# Shaping a nanobody interface against hemerythrin

The target is a bacterial hemerythrin, a member of a family of helical, iron-binding proteins. The site consists of a glycine-rich loop and neighboring helices, where methionines and other nonpolar side chains lie among charged ones.

Target sequence: MTPTELLKQEHRSIEEMLQVMEAVCKKLESGEQVSTDDLNNIVEFIKVFADKAHHGKEEDLLFVAMVDAGIPKEGGPVGMMLMEHDMGRNFVKGMGEAIQEYSSGNKEAATKIIENARNYASLLSNHIYKEDNILYPMADMHLSEDKQNELLGEFNIVQSEKIGNETYTRLLDTLNELKEKYLS

Starting nanobody: EVQLQASGGGLVQAGGSLRLSCAASGSIDDIDIVAWYRQSPGKERELVAKSAYGFTKEADSVKGRFTISNDAAKNTVDLQMNSLKPEDTAVYYCNANSWRLVRNRGSLDGVWGQGTQVTVSS

In silico complex, binder last:
């Protein structure tokens, strides 16, 4: 397994959460009640699994290695991905704030939840496509086998020490529960 | 086929303001990222600000003083520089890139405009 193959596996889980998010948006649009626990669990998955773990491995490890191998940072593909990560964080922040208003009884905040969630999903769908099909093949071509093995070891340390293996597994279990609830 | 034209440099007193413009020969909407860089004598080129997909970020050294913005009417990406200091003296460059250019491997660095000199006197 290569570091980009591990990251692609995580993309599949993130894409499933994006599908859950759209199903939730449709329920909110129709005026149906959506559990605030479910909304908070979605945001936790995004903040921890998609951002702290997945984007953290990219920003701190993979992208650093790509730049060291000669791929341009700020004006090139790495810089474009870093900007999209920041945009995603802003949508998640807006989503979290709107969920707090919604939980406090302001049902008008559902519109803000929908807007931020759909903007996030649209951004991330295109982002994942570019990584899977352009950026990760570029990494595979520019990084030596030894460097890729080193990165994979460092990725495992992030998962076990920064996130915690128990937390990582719990987040995937939460995703599966939400999929059964909203996508079945 | 995108060409960039940077303009708006000049001499200004400390505390003053300047507005730099980066004009694109094609539509600015076809560009995924635009960035402003600067290079002072004897130093490496450094990022000043970047704009992509309607989102902006300024370097810490200029945050609160410089603002990057799109001007759709002029088809430019502008850098508004306020509260200028002598240490802001540099040649300023704009750079643009797109996923279309990246997919074509010969364009990893994107397109660079010509530099425009900014000189801030004390």
């Amino acid at each position: 397994m290569t570091p980009t193959e591990l990251l692609k596996q995580e993309h599949r889980s993130i894409e499933e959460m994006l599908q859950v998010m759209e199903a939730v948006c449709k329920k909110l649009e129709s005026g149906e009640q959506v559990s605030t626990d479910d909304l908070n669990n979605i945001v936790e998955f995004i903040k921890v699994f998609a951002d702290k773990a997945h984007h953290g491995k990219e920003e701190d490890l993979l992208f650093v290695a790509m730049v060291d191998a000669g791929i341009p940072k700020e004006g090139g593909p790495v810089g474009m991905m870093l900007m999209e990560h920041d945009m995603g964080r802003n949508f998640v922040k807006g989503m979290g704030e709107a969920i707090q208003e919604y939980s406090s009884g302001n049902k008008e905040a559902a519109t803000k939840i929908i807007e931020n969630a759909r903007n996030y999903a649209s951004l991330l769908s295109n982002h994942i496509y570019k990584e899977d099909n352009i950026l990760y093949p570029m990494a595979d071509m520019h990084l030596s086998e030894d460097k890729q093995n080193e990165l994979l070891g460092e990725f495992n340390i992030v998962q076990s020490e920064k996130i915690g293996n128990e937390t990582y597994t719990r987040l995937l279990d939460t995703l599966n529960e939400l999929k059964e609830k909203y996508l079945s | 086929e995108v060409q960039l034209q940077a303009s708006g440099g000049g001499l200004v007193q400390a505390g003053g303001s300047l507005r730099l413009s980066c004009a694109a020969s094609g539509s600015i909407d076809d560009i995924d990222i635009v960035a402003w860089y600067r290079q002072s004598p004897g130093k490496e080129r450094e990022l000043v600000a970047k704009s992509a997909y309607g989102f902006t970020k300024e370097a810490d050294s200029v945050k609160g003083r410089f603002t990057i913005s799109n001007d759709a009417a002029k088809n430019t990406v502008d850098l508004q520089m306020n509260s200028l200091k002598p240490e802001d003296t540099a040649v300023y460059y704009c750079n643009a890139n797109s996923w279309r250019l990246v997919r074509n491997r010969g364009s990893l660095d994107g397109v660079w405009g010509q530099g425009t000199q900014v000189t801030v006197s004390s």

Residues are numbered sequentially along each chain, without an antibody numbering scheme. All structures and outcomes here are computed, from assessments of predicted interfaces, and none is measured.

The nanobody's CDR2 loop lies along the target helix bearing Met83, Glu84, Asp86, Met87 and Asn90. Its CDR3 loop covers target Pro72, Pro77, Met80, Ile134 and Met138. Mutations are always in the nanobody, and each mutant is compared with the parent sequence, meaning the best design up to that point.

## CDR3 near target Met80

The first mutant is Ser98Ala/Arg105Glu. Ser98 only grazes target Met80, and Arg105 makes no lasting contact. The modelled interface deteriorates, and the nanobody can no longer be placed reliably. Losing a hydroxyl or reversing a charge may disturb the loop, but the sparse contacts offer no explanation.

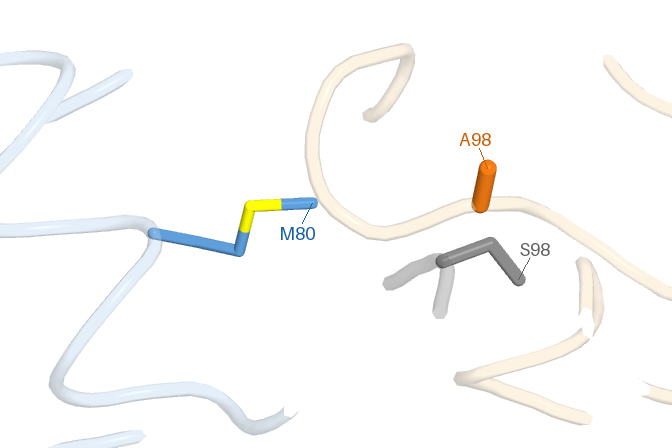
Ser98Ala beside target Met80, with the old side chain in gray, the new one in orange and target residues in blue. Only one of the repeated predictions is pictured each time, with dashes for its possible hydrogen bonds; the discussion ignores those that don't recur across predictions.

Asn97Leu/Ser98Val/Val102Tyr alters the same loop. Asn97 hydrogen-bonds to the backbone of target Gly75 and rests against Met80. Ser98 brushes Met80, while Val102 lightly touches target Pro77, Met80, Ile134 and Met138. The result is a deterioration, with no dependable binding mode. Leucine's side chain cannot make asparagine's hydrogen bond, which is one possible cause among three mutations.

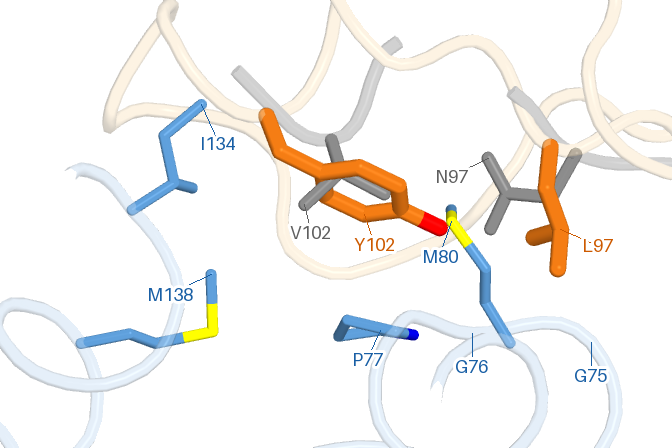
Val102Tyr and Asn97Leu with target Gly75, Gly76, Pro77, Met80, Ile134 and Met138.

Ser98Tyr changes only the serine at the edge of target Met80. The modelled interface deteriorates, and the placement is uncertain. Alanine, valine and tyrosine have now all appeared here in poorer mutants, so a small polar residue may help shape the loop, although only tyrosine is tested alone.

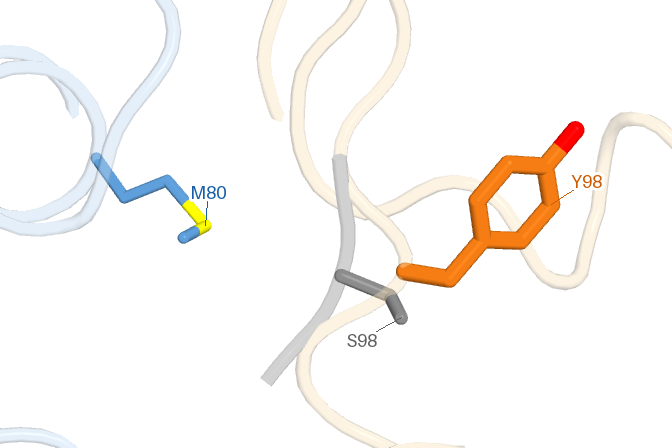
Ser98Tyr near target Met80, laid onto the parent's pose.

## CDR2 along the target helix

In Ala52Leu/Arg105Met, the small Ala52 starts out against target Met83, and Arg105 has no regular partner. The modelled interface improves, and this mutant becomes the parent sequence. Leu52 reaches target Met80 and Glu84 as well as Met83, whereas Met105 forms no persistent contact.

Nearby, nanobody Ile33 gains contact with target Met83, and Tyr53 gains a hydrogen bond to target Lys130. Nanobody Tyr37 loses its bond to target Gly75, and Leu47 and Asn97 lose packing. Leucine probably fills space that alanine left among the flexible methionines, though the two mutations are not separated.

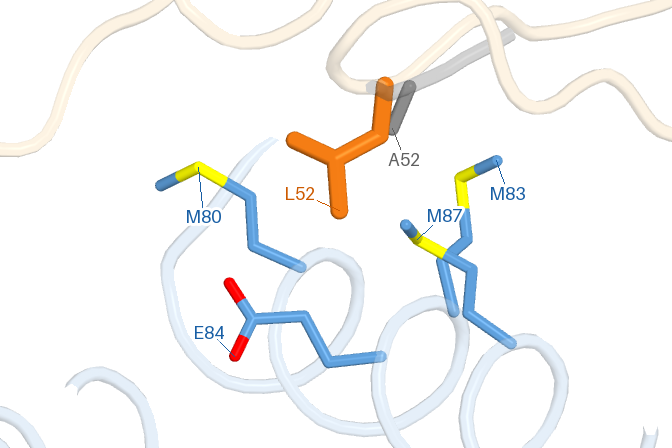
Ala52Leu among target Met80, Met83, Glu84 and Met87.

Leu52Phe/Tyr53Ser/Leu108Gln involves both loops. Leu52 sits against target Met80, Met83 and Glu84. Tyr53 hydrogen-bonds to target Glu84 and Lys130 and lies on Met87, and Leu108 covers target Pro72, Pro77 and Met138. A large deterioration follows, leaving no credible arrangement of the complex. Serine lacks tyrosine's reach and glutamine brings a polar group to a nonpolar patch, so several losses may add up.

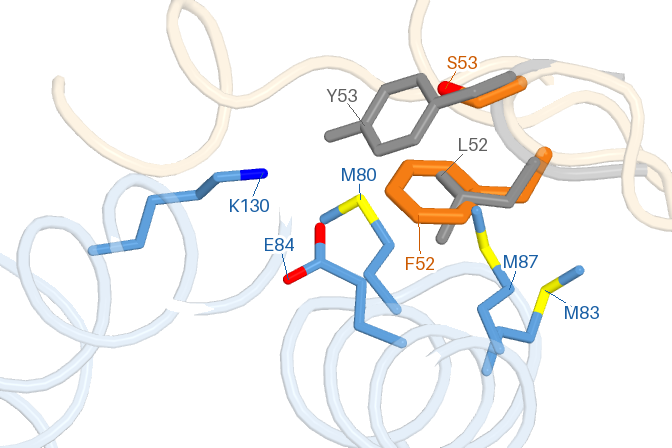
Leu52Phe and Tyr53Ser with target Met80, Met83, Glu84, Met87 and Lys130.

Phe55Ile replaces a ring that lies across target Asp86, Met87 and Asn90. The modelled interface deteriorates sharply, and the prediction finds no clear orientation. Isoleucine is also hydrophobic, which suggests that this stretch of helix needs the breadth of a flat ring.

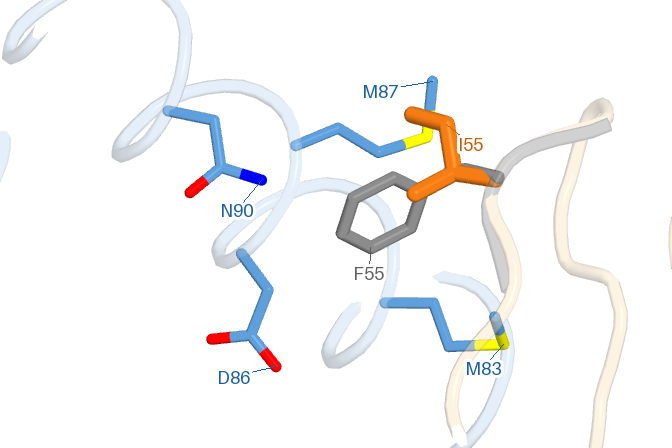
Phe55Ile laid onto the parent's pose, beside target Met83, Asp86, Met87 and Asn90.

## Flanking contacts in CDR3 and CDR2

Arg103Tyr exchanges an arginine that leans on target Ile134 for an aromatic residue. Here the modelled interface deteriorates greatly, with no trustworthy placement. One packing contact hardly accounts for so large an effect; arginine's length, flexibility or charge may matter.

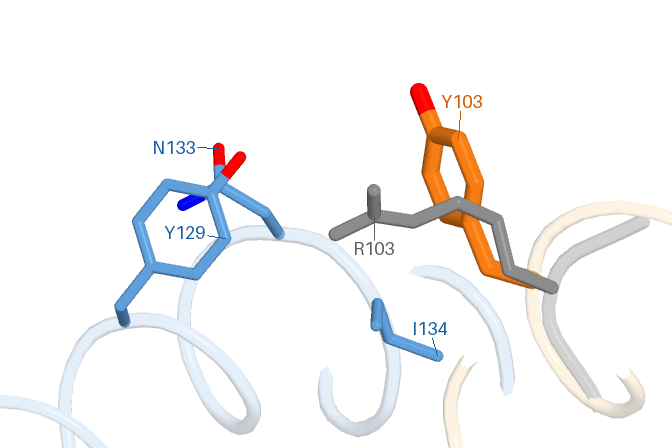
Arg103Tyr near target Tyr129, Asn133 and Ile134.

The next mutant is Lys57Ala/Val102Lys/Asp109Ile. Lys57 forms a salt bridge with target Asp86, Val102 touches target Pro77, and Asp109 touches target Pro72. The deterioration is severe, and the complex is poorly defined. Alanine cannot keep the salt bridge, and lysine at 102 would put a charge by a nonpolar surface, but neither effect is isolated.

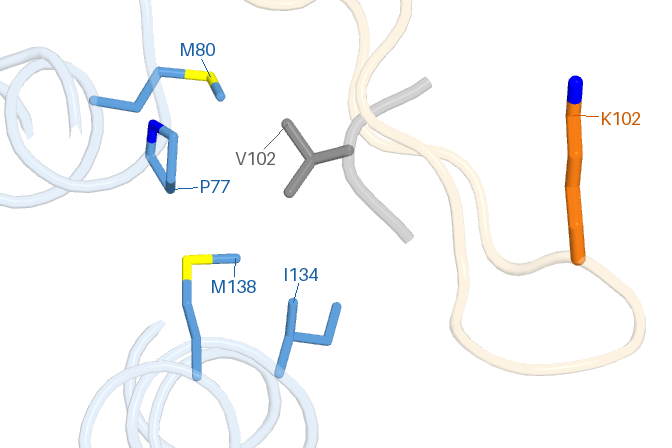
Val102Lys laid onto the parent's pose, with target Pro77, Met80, Ile134 and Met138.

Phe55Gln/Lys57His changes both the ring over target Asp86, Met87 and Asn90 and the lysine paired with Asp86. The modelled interface deteriorates. Gln55 retains only target Met87, and His57 just skims target Met83. The salt bridge from nanobody Lys50 to target Glu74 also disappears, and Leu52 trades target Met80 for Met87. Nanobody Tyr37 and Asn97 recover earlier contacts, but these apparently cannot offset the loss of a ring and two charge pairs.

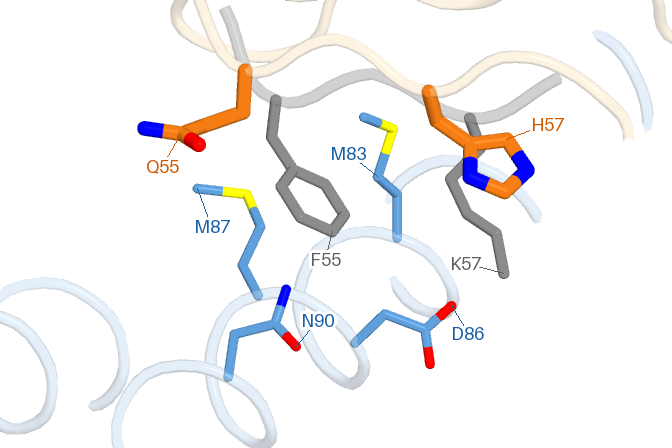
Phe55Gln and Lys57His facing target Met83, Asp86, Met87 and Asn90.

Leu108Val/Asp109Thr concerns two neighbors on target Pro72, with Leu108 also reaching Pro77 and Met138. The modelled interface deteriorates markedly, and no reliable docking emerges. Valine may be too short to span the patch, and two residues branched close to the backbone could also alter the loop.

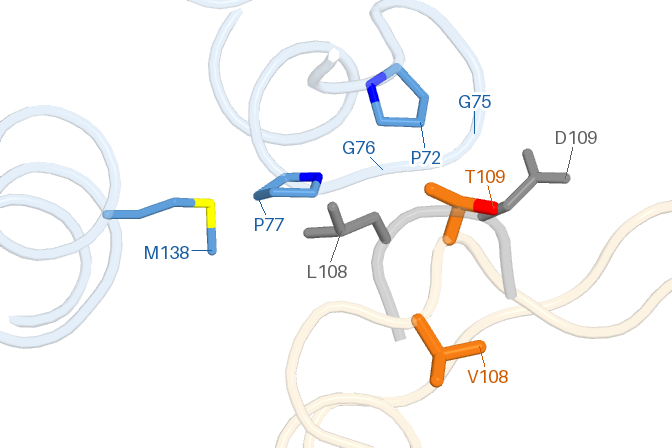
Leu108Val and Asp109Thr laid onto the parent's pose, by target Pro72, Gly75, Gly76, Pro77 and Met138.

Tyr53Leu/Arg103Pro/Leu108Pro replaces the tyrosine bonded to target Glu84 and Lys130, the arginine on target Ile134, and the leucine on target Pro72, Pro77 and Met138. This brings a steep deterioration and an unresolved binding mode. Leucine has no hydroxyl for those bonds, and two prolines restrict the CDR3 backbone, so any of the three could contribute.

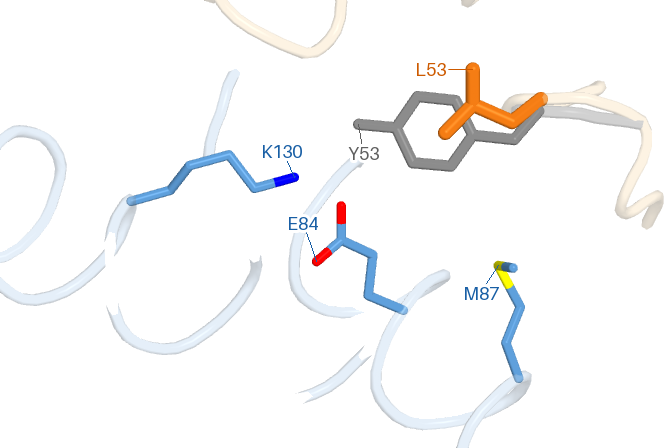
Tyr53Leu laid onto the parent's pose, near target Glu84, Met87 and Lys130.

Arg103Asn puts a short polar residue where arginine meets target Ile134. The modelled interface deteriorates heavily, and the nanobody's position becomes uncertain. Since both a ring and a small amide fail as single replacements, something particular to arginine seems to count, although its contacts do not reveal what.

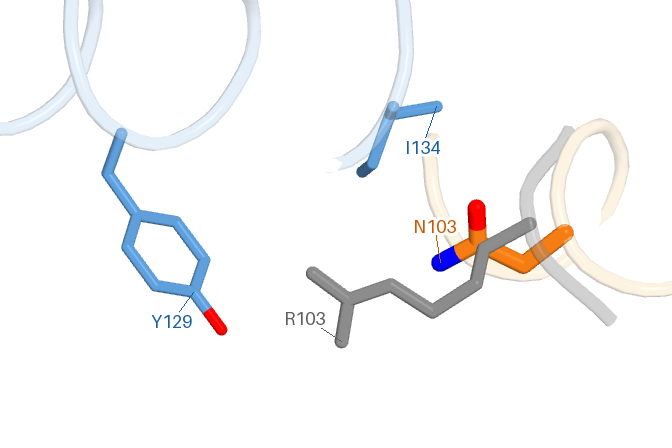
Arg103Asn with target Tyr129 and Ile134.

## Around target Met83 and its neighbors

Leu52Phe/Asn97Gln/Leu108Gln alters the leucine on target Met80, Met83 and Glu84, the asparagine bonded to target Gly75, and the leucine over target Pro72, Pro77 and Met138. The deterioration is large, and no convincing complex is predicted. Glutamine keeps the amide at 97, but its extra carbon may misplace the bond. The other two mutations also occur in an earlier unsuccessful mutant, so the cause remains ambiguous.

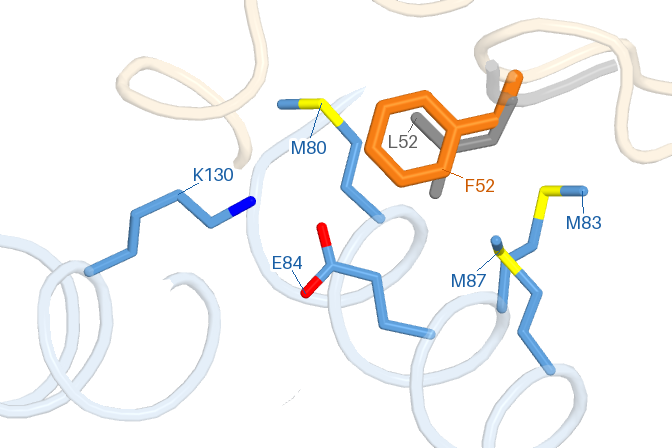
Leu52Phe laid onto the parent's pose, with target Met80, Met83, Glu84, Met87 and Lys130.

Leu52Phe alone enlarges the side chain against target Met80, Met83 and Glu84. The modelled interface deteriorates, though less than in either triple mutant containing it. Phe52 keeps those contacts and adds target Met87. However, nanobody Ile33 loses target Met83, Tyr37 loses target Glu74, and Tyr53 loses its bond to target Glu84. The ring probably crowds its neighbors, showing how one residue can gain contacts at the expense of the whole interface.

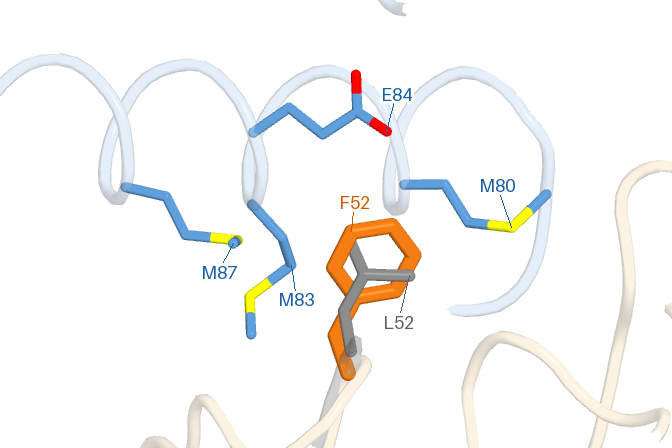
Leu52Phe against target Met80, Met83, Glu84 and Met87.

Phe55Tyr adds a hydroxyl to the ring on target Asp86, Met87 and Asn90. The modelled interface improves, and the mutation joins the parent sequence. Tyr55 packs against target Met83, Asp86 and Met87 and hydrogen-bonds to Asn90, while nanobody Tyr37 loses contact with target Glu74. Unlike isoleucine or glutamine, tyrosine preserves the flat ring, and its polar tip likely suits the asparagine at the edge of the site.

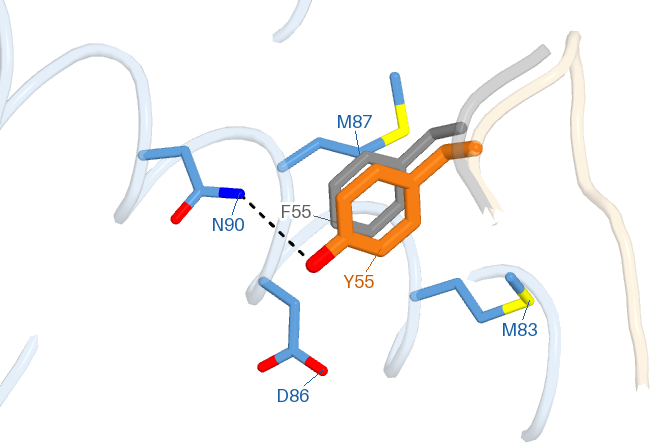
Phe55Tyr with target Met83, Asp86, Met87 and Asn90.

## CDR3 over the proline and methionine patch

In Asn97Glu/Trp99Met, the asparagine being replaced bonds to the backbone of target Gly75, and the tryptophan contacts target Pro77, Met80, Met81, Lys130 and Ile134. The modelled interface deteriorates strongly, with no well-defined pose. Charged glutamate cannot donate a hydrogen bond as asparagine can, and methionine is smaller than tryptophan. This mutant alone cannot distinguish the two effects.

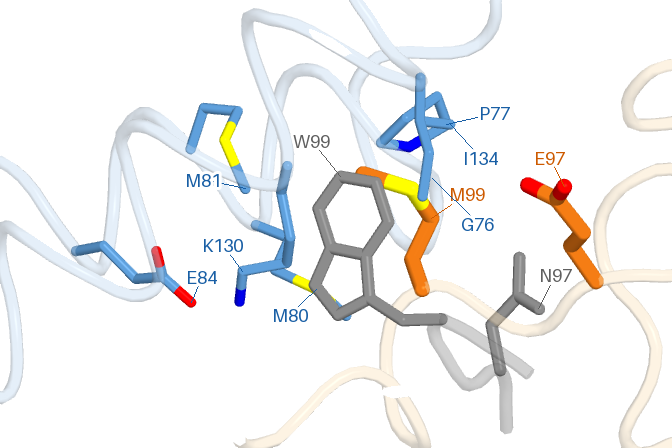
Trp99Met and Asn97Glu with target Gly76, Pro77, Met80, Met81, Glu84, Lys130 and Ile134.

Trp99Met/Arg100Ile/Leu108Phe replaces the same tryptophan, along with Arg100, which has no consistent contact, and Leu108, now resting on target Pro72 and Met138. The modelled interface improves, and all three mutations enter the parent sequence. Met99 keeps the tryptophan's partners and adds target Leu135. Ile100 only brushes target Ile134, and Phe108 spreads across target Ile71, Pro72, Pro77 and Met138.

Nanobody Asp32 gains a salt bridge to target Lys130, though it also approaches the like-charged Glu84. Leu52 gains packing on target Glu84 and loses Met80, while Tyr53 lets go of Glu84. A flexible methionine and a broad ring plausibly fit this nonpolar surface better, but no single mutation can be credited. Methionine is evidently tolerated at 99 in this setting, which shifts suspicion in the previous mutant toward Asn97Glu.

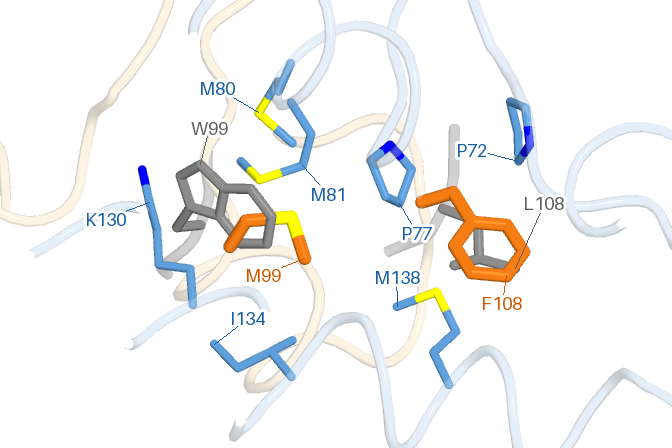
Trp99Met and Leu108Phe with target Pro72, Pro77, Met80, Met81, Lys130, Ile134 and Met138.

Asn97Glu/Leu101Ile changes the asparagine that holds target Gly75 and touches Met80, plus a leucine with no stable contact. A major deterioration results, and the predicted placement is unreliable. Every mutant replacing Asn97 has fared poorly, which points to a need for its short amide, although it is never changed alone.

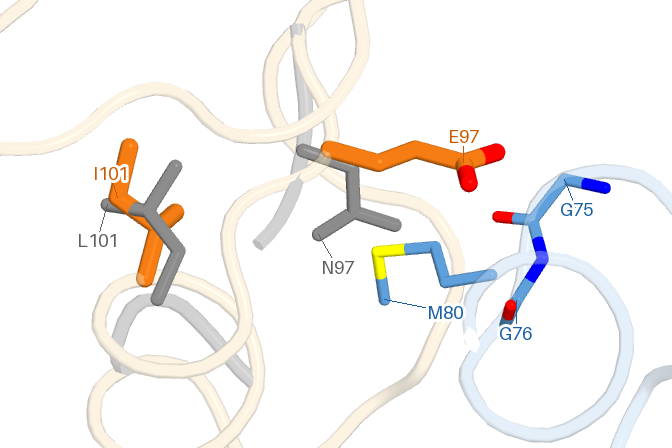
Asn97Glu and Leu101Ile laid onto the parent's pose, with target Gly75, Gly76 and Met80.

## The assembled interface

The best design carries Ala52Leu/Phe55Tyr/Trp99Met/Arg100Ile/Arg105Met/Leu108Phe. Its modelled interface is greatly improved over the start and is predicted with confidence.

Final nanobody: EVQLQASGGGLVQAGGSLRLSCAASGSIDDIDIVAWYRQSPGKERELVAKSLYGYTKEADSVKGRFTISNDAAKNTVDLQMNSLKPEDTAVYYCNANSMILVRNMGSFDGVWGQGTQVTVSS

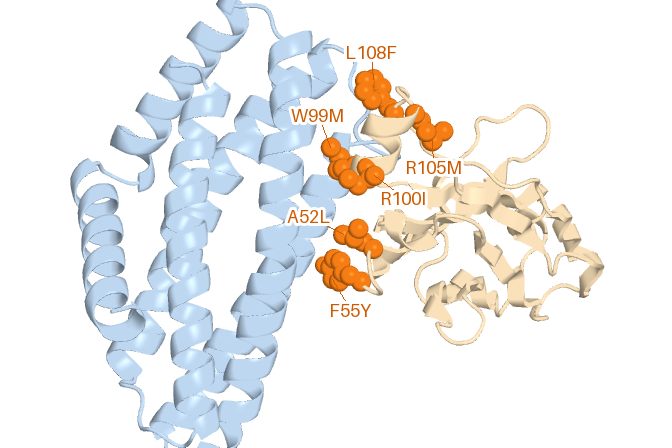
The final complex, with the target in pale blue, the nanobody in pale orange and side chains that differ from the start as orange spheres.

## What this target wants from a binder

Along the target helix, the predictions favor a medium-sized aliphatic residue, leucine, at nanobody position 52 against Met83, and tyrosine at 55 to cover Met87 and bond to Asn90. On the target's proline and methionine patch, they favor flexible Met99 and aromatic Phe108, a pair supported only in combination with Ile100.

Polar contacts frame this packing. The favored design keeps nanobody Asn97 on the backbone of target Gly75, Lys50 paired with target Glu74, and Tyr53 and Asp32 engaging target Lys130. It also retains Arg103 on target Ile134, and Ser98, both more sensitive than their contacts suggest.

The predictions argue against phenylalanine at 52, losing the ring at 55, tyrosine at 98 and replacing Arg103. With less certainty, because these mutations come in groups, they also disfavor replacing Tyr53, Lys57 or Asn97, placing a charge at 102, and putting a smaller or polar residue at 108.